Side-chain changes in a minibinder against translation initiation factor IF-3

The target is translation initiation factor IF-3 from Bordetella bronchiseptica.

Target sequence: MRLIGLDGEQLGIVKIADAFRLSEQSDVDLVEIAPNADPPVCRLMDYGKFKYQEQKRQAEARSKQKVIQVKEVKFRPATDEGDYQVKLRNLRRFLEEGDKAKVTLRFRGREMAHQELGMRVLERVRDDLIELAQVEAMPKLEGRQMVMVLAPRKKAVGKPDAAG

Starting binder sequence: QSPEDIDVEAFGSPSEFYRAAARVAREARDPELRRLARLVVRAMPGELPGERVYPIRREDRRLIREFREAVRRLRQ

Modelled complex:
Amino acid sequence: MRLIGLDGEQLGIVKIADAFRLSEQSDVDLVEIAPNADPPVCRLMDYGKFKYQEQKRQAEARSKQKVIQVKEVKFRPATDEGDYQVKLRNLRRFLEEGDKAKVTLRFRGREMAHQELGMRVLERVRDDLIELAQVEAMPKLEGRQMVMVLAPRKKAVGKPDAAG
Amino acid sequence: QSPEDIDVEAFGSPSEFYRAAARVAREARDPELRRLARLVVRAMPGELPGERVYPIRREDRRLIREFREAVRRLRQ
């Protein structure tokens, strides 16, 4: 095992007999904290204190963990400014909460002849949200509707890098 | 290898130590060694939520010493 001492000093790779001796000398517990490491990592510590601190840390992590949802907001090619701002405000709220935004725009009747108007609306949404969101799926016509997906930008400091 | 021939001093971790104690508890010929091994296995505390850790607690130190001494005695 790789043994870490009571003060955090590295004691090297040891066998259990030496770990028992050191644990007895310092009157502390011997805890295998990383059983899947090679070699396993163990530490001399107060196990009761460790157990309490780990339970508290995990409870805090679970309370902060949020299920990422995809929220849909629908536009029209001829959306007026008031309705636009209401929908934009909803998009800002969803993205600030850490959710993805599916922005859809449905064409009806003669509107299909003017798809550039729908593209312009979605591009405006993208630009108005550029500080909060990145484009995960670019504006694309899917049948009679145009679809864009926005993901919230990662925080600059303390962001989890979940590659792996 | 016979359970009585296990060198409990040679294990590299608490988890290996507890697995060896569990084997001794099932398979050892010596009744006192089996009894001590069962007590060692019963002393192993539960896991922390979401993580596997294997403590050897100071309150079990006397029991673990008695078990280790019994294994050494029978290996001689």
């Amino acid at each position: 095992m790789r043994l870490i001492g009571l003060d955090g000093e590295q004691l090297g790779i040891v066998k259990i007999a030496d770990a028992f001796r050191l644990s007895e000398q310092s009157d502390v517990d011997l805890v295998e904290i990383a059983p899947n490491a090679d070699p396993p990592v163990c530490r001399l510590m107060d196990y009761g204190k460790f157990k309490y601190q780990e339970q508290k840390r995990q409870a805090e992590a679970r309370s902060k963990q949020k299920v990422i949802q995809v929220k849909e907001v629908k536009f029209r090619p001829a959306t007026d400014e008031g309705d636009y701002q209401v929908k934009l405000r909803n998009l800002r709220r969803f993205l600030e909460e850490g959710d993805k935004a599916k922005v859809t725009l449905r064409f009806r009747g003669r509107e299909m002849a003017h798809q550039e108007l729908g593209m312009r609306v979605l591009e405006r949404v993208r630009d108005d949200l550029i500080e909060l969101a990145q484009v995960e799926a670019m504006p694309k016509l899917e049948g009679r509707q145009m679809v864009m997906v926005l993901a919230p930008r990662k925080k600059a400091v303390g962001k989890p890098d979940a590659a792996g | 290898q016979s359970p009585e021939d296990i060198d409990v001093e040679a294990f590299g971790s608490p988890s290996e130590f507890y697995r060896a104690a569990a084997r001794v508890a099932r398979e050892a010929r010596d009744p006192e060694l089996r009894r001590l091994a069962r007590l060692v296995v019963r002393a192993m505390p539960g896991e922390l939520p979401g993580e596997r850790v294997y403590p050897i607690r100071r309150e079990d130190r006397r029991l673990i010493r008695e078990f280790r001494e019994a294994v050494r005695r029978l290996r001689q």

All structures and binding effects described here are computed predictions, and none has been measured.

Changing the binder's Phe11 to Leu, Pro14 to Leu and Arg42 to Glu is predicted to strengthen binding. In the first helix, Leu14 gives up proline's contact with target Met1 but adds target Phe20 and Val31. Its backbone, now with the amide hydrogen that proline lacks, bonds to target Glu32. Binder residue 11 keeps its backbone hydrogen bond with target Ile16, and residue 42 has no steady contact before or after. No change can be credited alone, and all three pass into the incumbent, the best design so far.

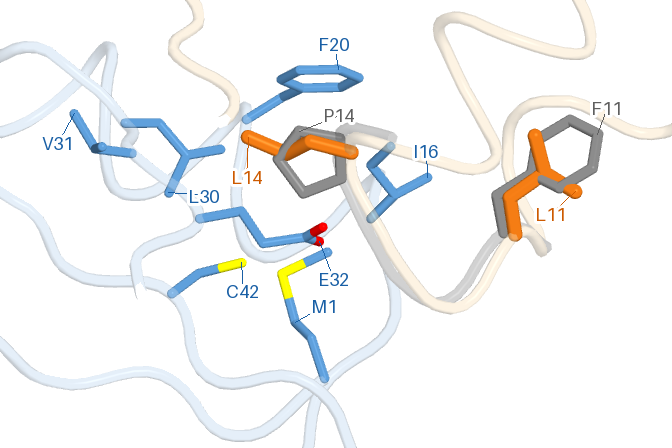
Pro14 to Leu and Phe11 to Leu, with old side chains gray, new ones orange, and target residues including Ile16, Phe20 and Glu32 blue. Only one of the repeated predictions is pictured each time, with dashes for its possible hydrogen bonds; the description keeps to bonds found in a majority of the models.

With Arg61 to Tyr, binding is likely tighter than the incumbent's. This third-helix position loses its salt bridge to target Asp27 but keeps hydrogen bonds to the backbone of target Ser23 and Val28. The ring rests against target Ser23 as well as Glu24, suggesting that added packing outweighs the lost charge pair. Tyr61 is carried forward.

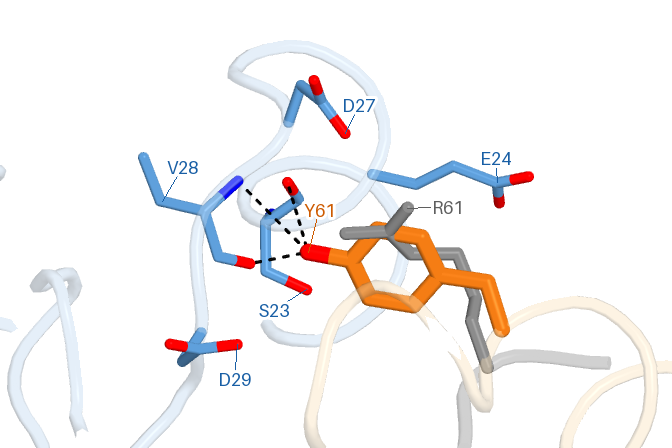
Arg61 to Tyr beside target Ser23, Glu24, Asp27 and Val28.

For Pro55 to Val, the predicted verdict is neutral. In the binder's second strand, valine retains proline's contact with target Tyr47 and also reaches target Val31. Valine generally suits strands, but the added contact brings no evident benefit, and the incumbent stays.

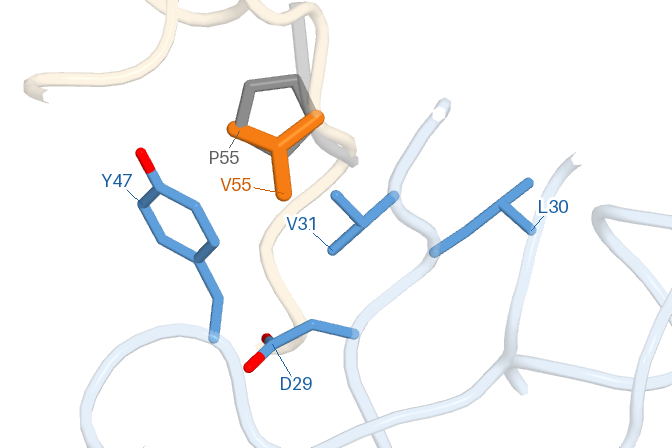
Pro55 to Val with target Val31 and Tyr47.

The variant with Ser13 to Tyr, Leu14 to Phe and Tyr61 to Ile should bind far less avidly than the incumbent. Binder residue 13 still meets target Pro40, but Phe14 loses target Ile16 and the binder shifts position. Ile61 touches target Phe20 and Glu24, yet its side chain cannot supply tyrosine's hydrogen bonds. Their loss, or crowding by the new rings, may explain the decline. The variant is discarded.

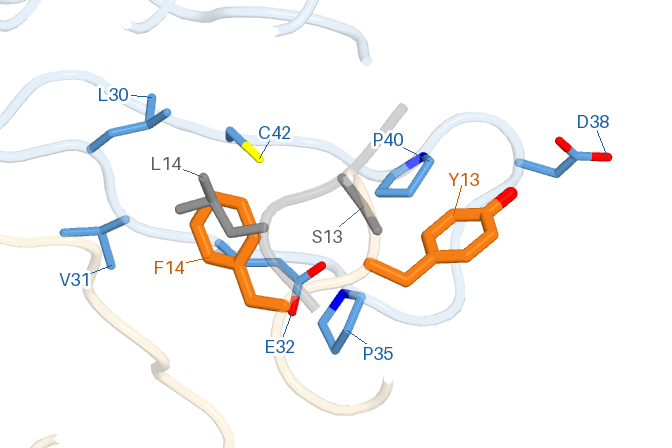
Leu14 to Phe and Ser13 to Tyr near target Leu30, Glu32, Pro40 and Cys42.

Changing Glu9 to Asp, Arg52 to Pro and Tyr61 to Arg is expected to leave an equally good binder. Asp9 preserves the backbone hydrogen bond with target Ala17, and Pro52 only grazes the target around Ile33, where arginine had no steady contact. Arg61 trades packing against target Ser23 for the Asp27 salt bridge. None of these changes is kept.

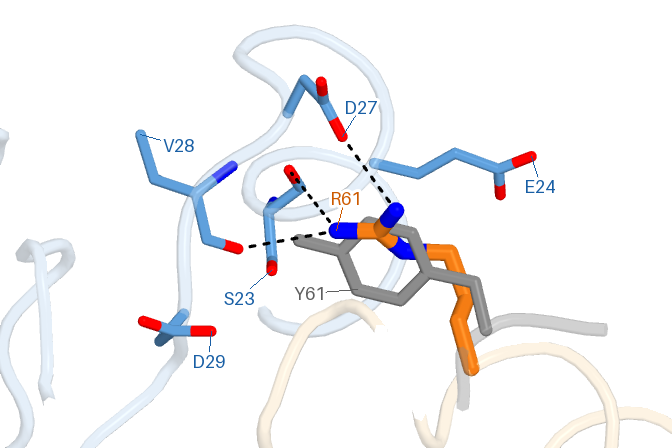
Tyr61 to Arg among target Ser23, Glu24, Asp27 and Val28.

With Glu9 to Asp, Ser13 to Gly and Pro49 to Gly, binding is likely on par with the incumbent's. Asp9 stays against target Ala17 without the backbone bond. Gly13 largely lets go of target Pro40, as Gly49 does of the target helix bearing Glu54, Gln55 and Gln58. These loop contacts may contribute little, or gains elsewhere may compensate, including a salt bridge from binder Arg58 to target Asp29. The incumbent stands.

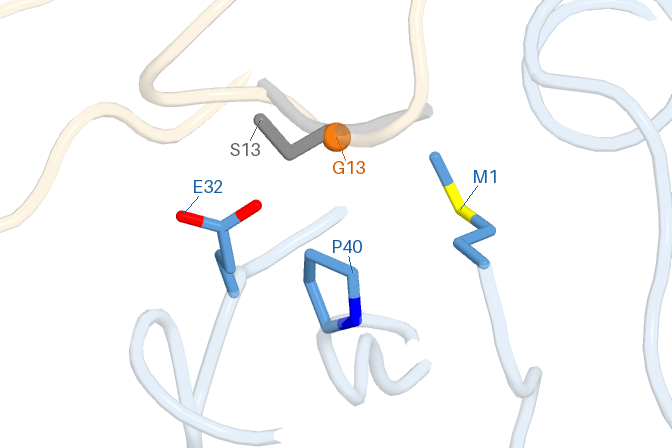
Ser13 to Gly with target Met1, Glu32 and Pro40.

For Leu11 to Asp, Leu48 to Arg and Ile64 to Leu, the computed verdict is strongly unfavorable. Binder Leu48 lies against target Phe50 and Lys51, whereas arginine loses that packing and brings a positive charge near the lysine. Asp11 touches target Lys15 but forfeits the backbone bond with Ile16, and Leu64 loses isoleucine's contact with target Phe20. Any of these could be costly, and all are dropped.

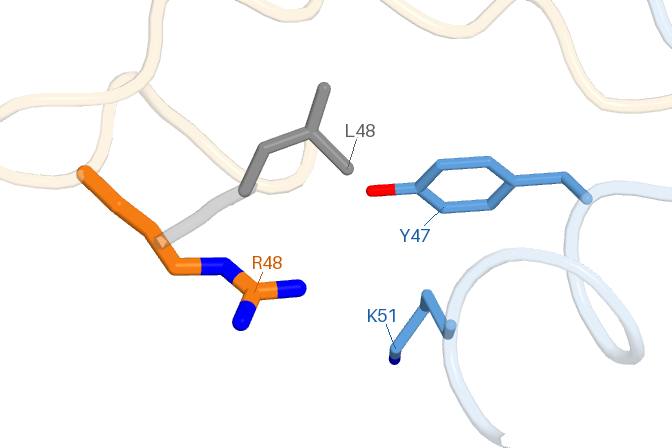
Leu48 to Arg near target Tyr47 and Lys51, with the old binder superimposed on the new pose.

The variant with Glu9 to Asp, Tyr61 to Arg and Arg68 to Met should bind less avidly than the incumbent. Asp9 keeps its contacts, and Met68 touches target Ala17 in addition to Phe20. Arg61 pairs with target Asp27 but loses both the packing and the hydrogen bond at target Ser23. That may contribute, as may binder Phe17 parting from target Phe20. The incumbent is retained.

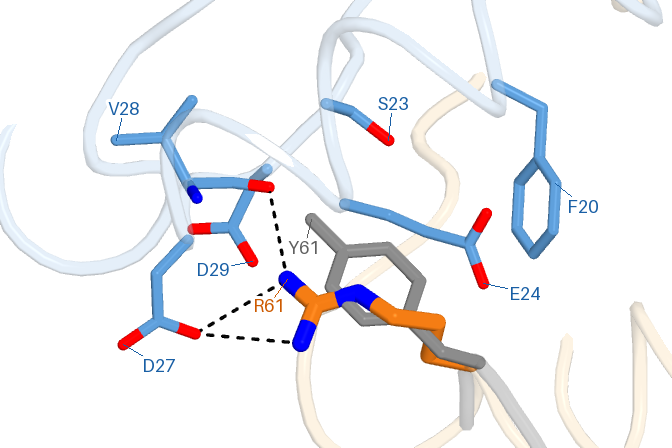
Tyr61 to Arg with target Phe20, Ser23, Glu24 and Asp27.

Changing Glu51 to Arg, Pro55 to Val and Tyr61 to Arg gives a stronger predicted binder. In the second strand, Glu51 has no steady partner, while Arg51 donates a hydrogen bond to the backbone of target Ile33. Val55 adds target Val31, and binder Tyr54 gains a backbone bond with target Glu32. Arg61 recovers the salt bridge to target Asp27 but loses tyrosine's hydrogen bonds. Since Val55 alone is neutral and tyrosine beats arginine in isolation, Arg51 is a plausible contributor, though the changes may cooperate. This variant becomes the incumbent.

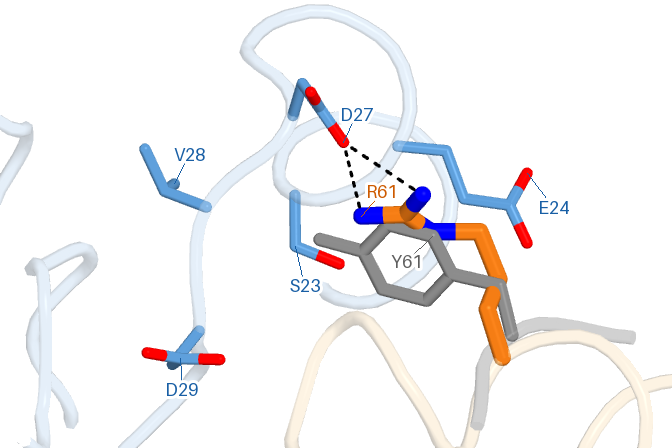
Tyr61 to Arg alongside target Ser23, Glu24, Asp27 and Val28.

With Glu9 to Asp, Leu14 to Pro and Pro49 to Gly, binding likely matches the incumbent's. Asp9 holds its backbone bond, and Gly49 only brushes the target helix. Pro14 exchanges target Phe20, Val31 and the Glu32 hydrogen bond for contacts with target Met1 and Ile16. Proline and leucine thus both seem to fit this largely nonpolar patch, which cautions against crediting the first gain to Leu14 alone. The incumbent stays.

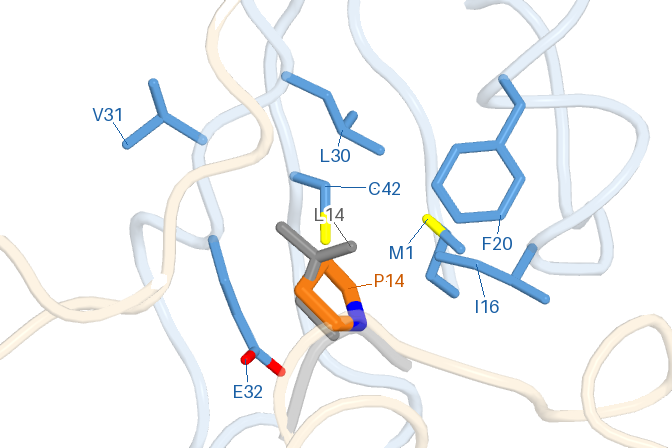
Leu14 to Pro amid target Met1, Ile16, Phe20, Leu30 and Glu32.

For Phe17 to Trp, Glu47 to Trp and Arg51 to Val, the predicted verdict is unfavorable. Trp17 meets target Ile16 and Phe20 just as phenylalanine does, and binder residue 47 keeps its backbone bond to target Tyr47, so the larger rings find no new partners. Val51 loses the bond to target Ile33. This fits a useful role for Arg51, although the tryptophans could carry their own cost. The variant is set aside.

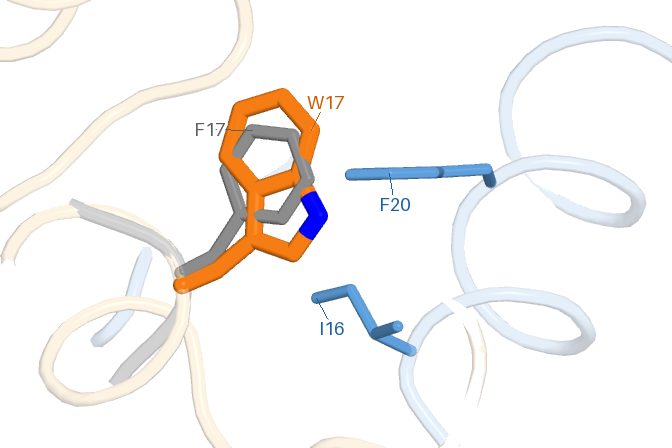
Phe17 to Trp against target Ile16 and Phe20.

The variant with Leu14 to Phe, Val53 to Glu and Arg68 to His should bind less avidly than the incumbent. Phe14 reaches target Met1 and Ile16 but loses Phe20, Val31 and the bond to Glu32. Glu53 leaves target Val31, hydrogen-bonds to target Tyr47 and lies against target Glu32, perhaps an awkward neighbor for another acid. His68 scarcely reaches target Phe20. Poorer nonpolar packing is a possible common cause, and nothing is carried forward.

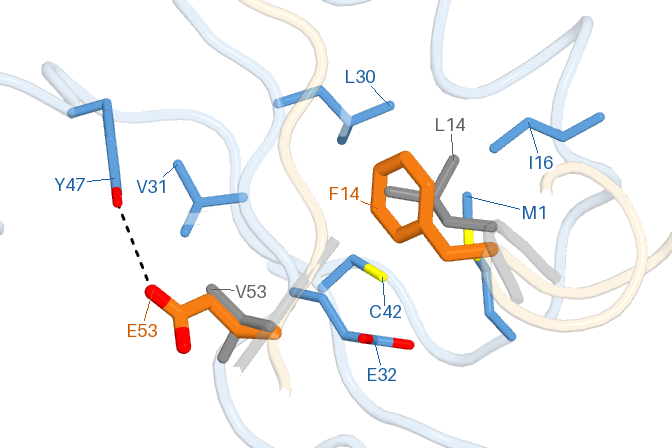
Leu14 to Phe and Val53 to Glu near target Ile16, Val31, Glu32 and Tyr47, with the old binder superimposed on the new pose.

Changing only Arg68 to Met is expected to leave the binder as good as before. Either side chain reaches from the third helix to target Phe20, which suggests that this contact uses arginine's hydrocarbon stem and does not need its charge. The incumbent keeps Arg68.

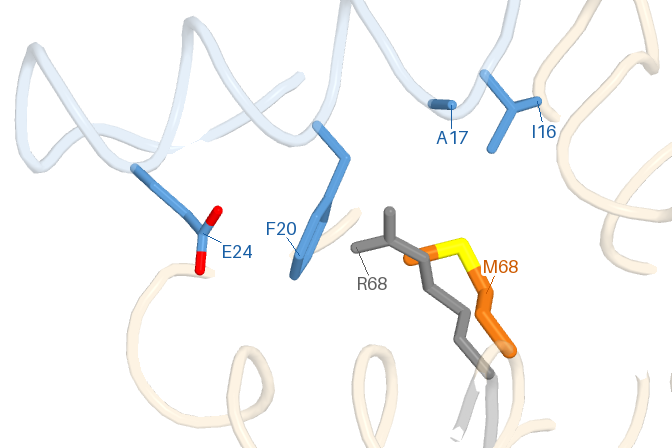
Arg68 to Met with target Ala17, Phe20 and Glu24.

With Pro49 to Gly alone, binding is likely level with the incumbent's. The loop gives up proline's contacts with target Glu54 and Gln55, and its backbone bonds to target Gln58 instead. Every variant containing Gly49 is neutral, so the proline ring appears dispensable. Glycine offers no gain, however, and Pro49 stays.

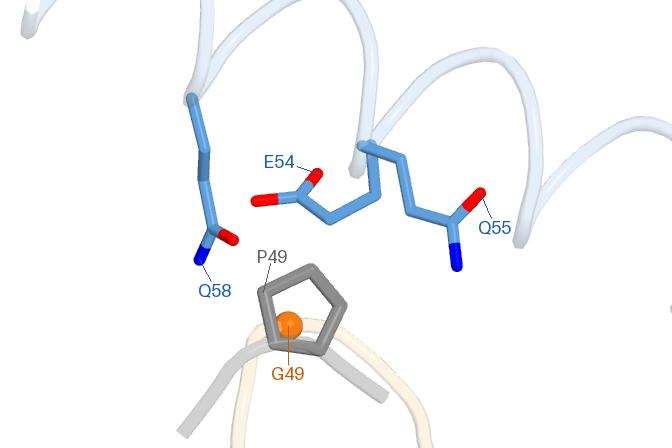
Pro49 to Gly beside target Glu54, Gln55 and Gln58.

For Gly12 to Trp, the computed verdict is neutral. This loop residue keeps its backbone bond with target Met1, and the new ring spreads over target Ile13, Val14 and Lys15. Meanwhile binder Glu9 loses its bond with target Ala17, and binder Leu14 loses target Phe20 and Cys42, possibly cancelling the gain. The change is not adopted.

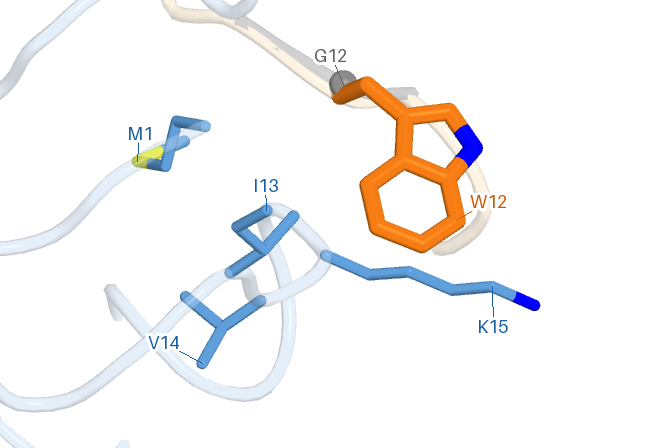
Gly12 to Trp with target Met1, Ile13, Val14 and Lys15.

The best design overall carries Phe11 to Leu, Pro14 to Leu, Arg42 to Glu, Glu51 to Arg and Pro55 to Val, with position 61 back at its original arginine. It is predicted to bind far better than the starting design, and its interface is modelled with confidence.

Final binder sequence: QSPEDIDVEALGSLSEFYRAAARVAREARDPELRRLARLVVEAMPGELPGRRVYVIRREDRRLIREFREAVRRLRQ

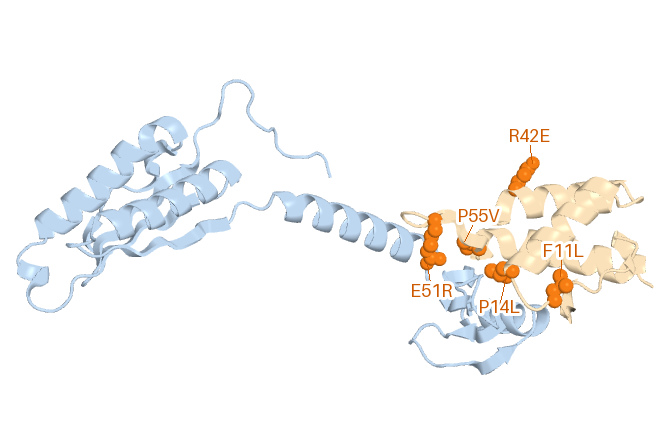
The final complex, with the target pale blue, the binder pale orange and side chains that differ from the start as orange spheres.

The predictions favor a binder that pairs its backbone with the target's: binder residues 9, 11 and 12 with target Ala17, Ile16 and Met1, and binder Tyr54 and Ile56 with target Glu32 and Leu30. Nonpolar side chains surround these bonds. Leucine or proline suits binder position 14, binder Phe17, Ile56 and Ile64 cover target Phe20, binder Val53 and Val55 meet target Val31, and binder Leu48 lies against target Phe50 and Lys51.

Among the binder's polar contacts, the predictions appear to favor a long hydrogen-bond donor such as arginine at 51, and tyrosine or arginine at 61, with tyrosine ahead in the only direct comparison. Position 68 accepts arginine or methionine, and loop positions 12 and 49 tolerate the changes tried. The features to avoid, each seen only alongside other changes, are phenylalanine at 14, a positive charge at 48, acids at 11 or 53, nonpolar replacements at 51 or 61, and changes at 64 or 68 that withdraw from target Phe20.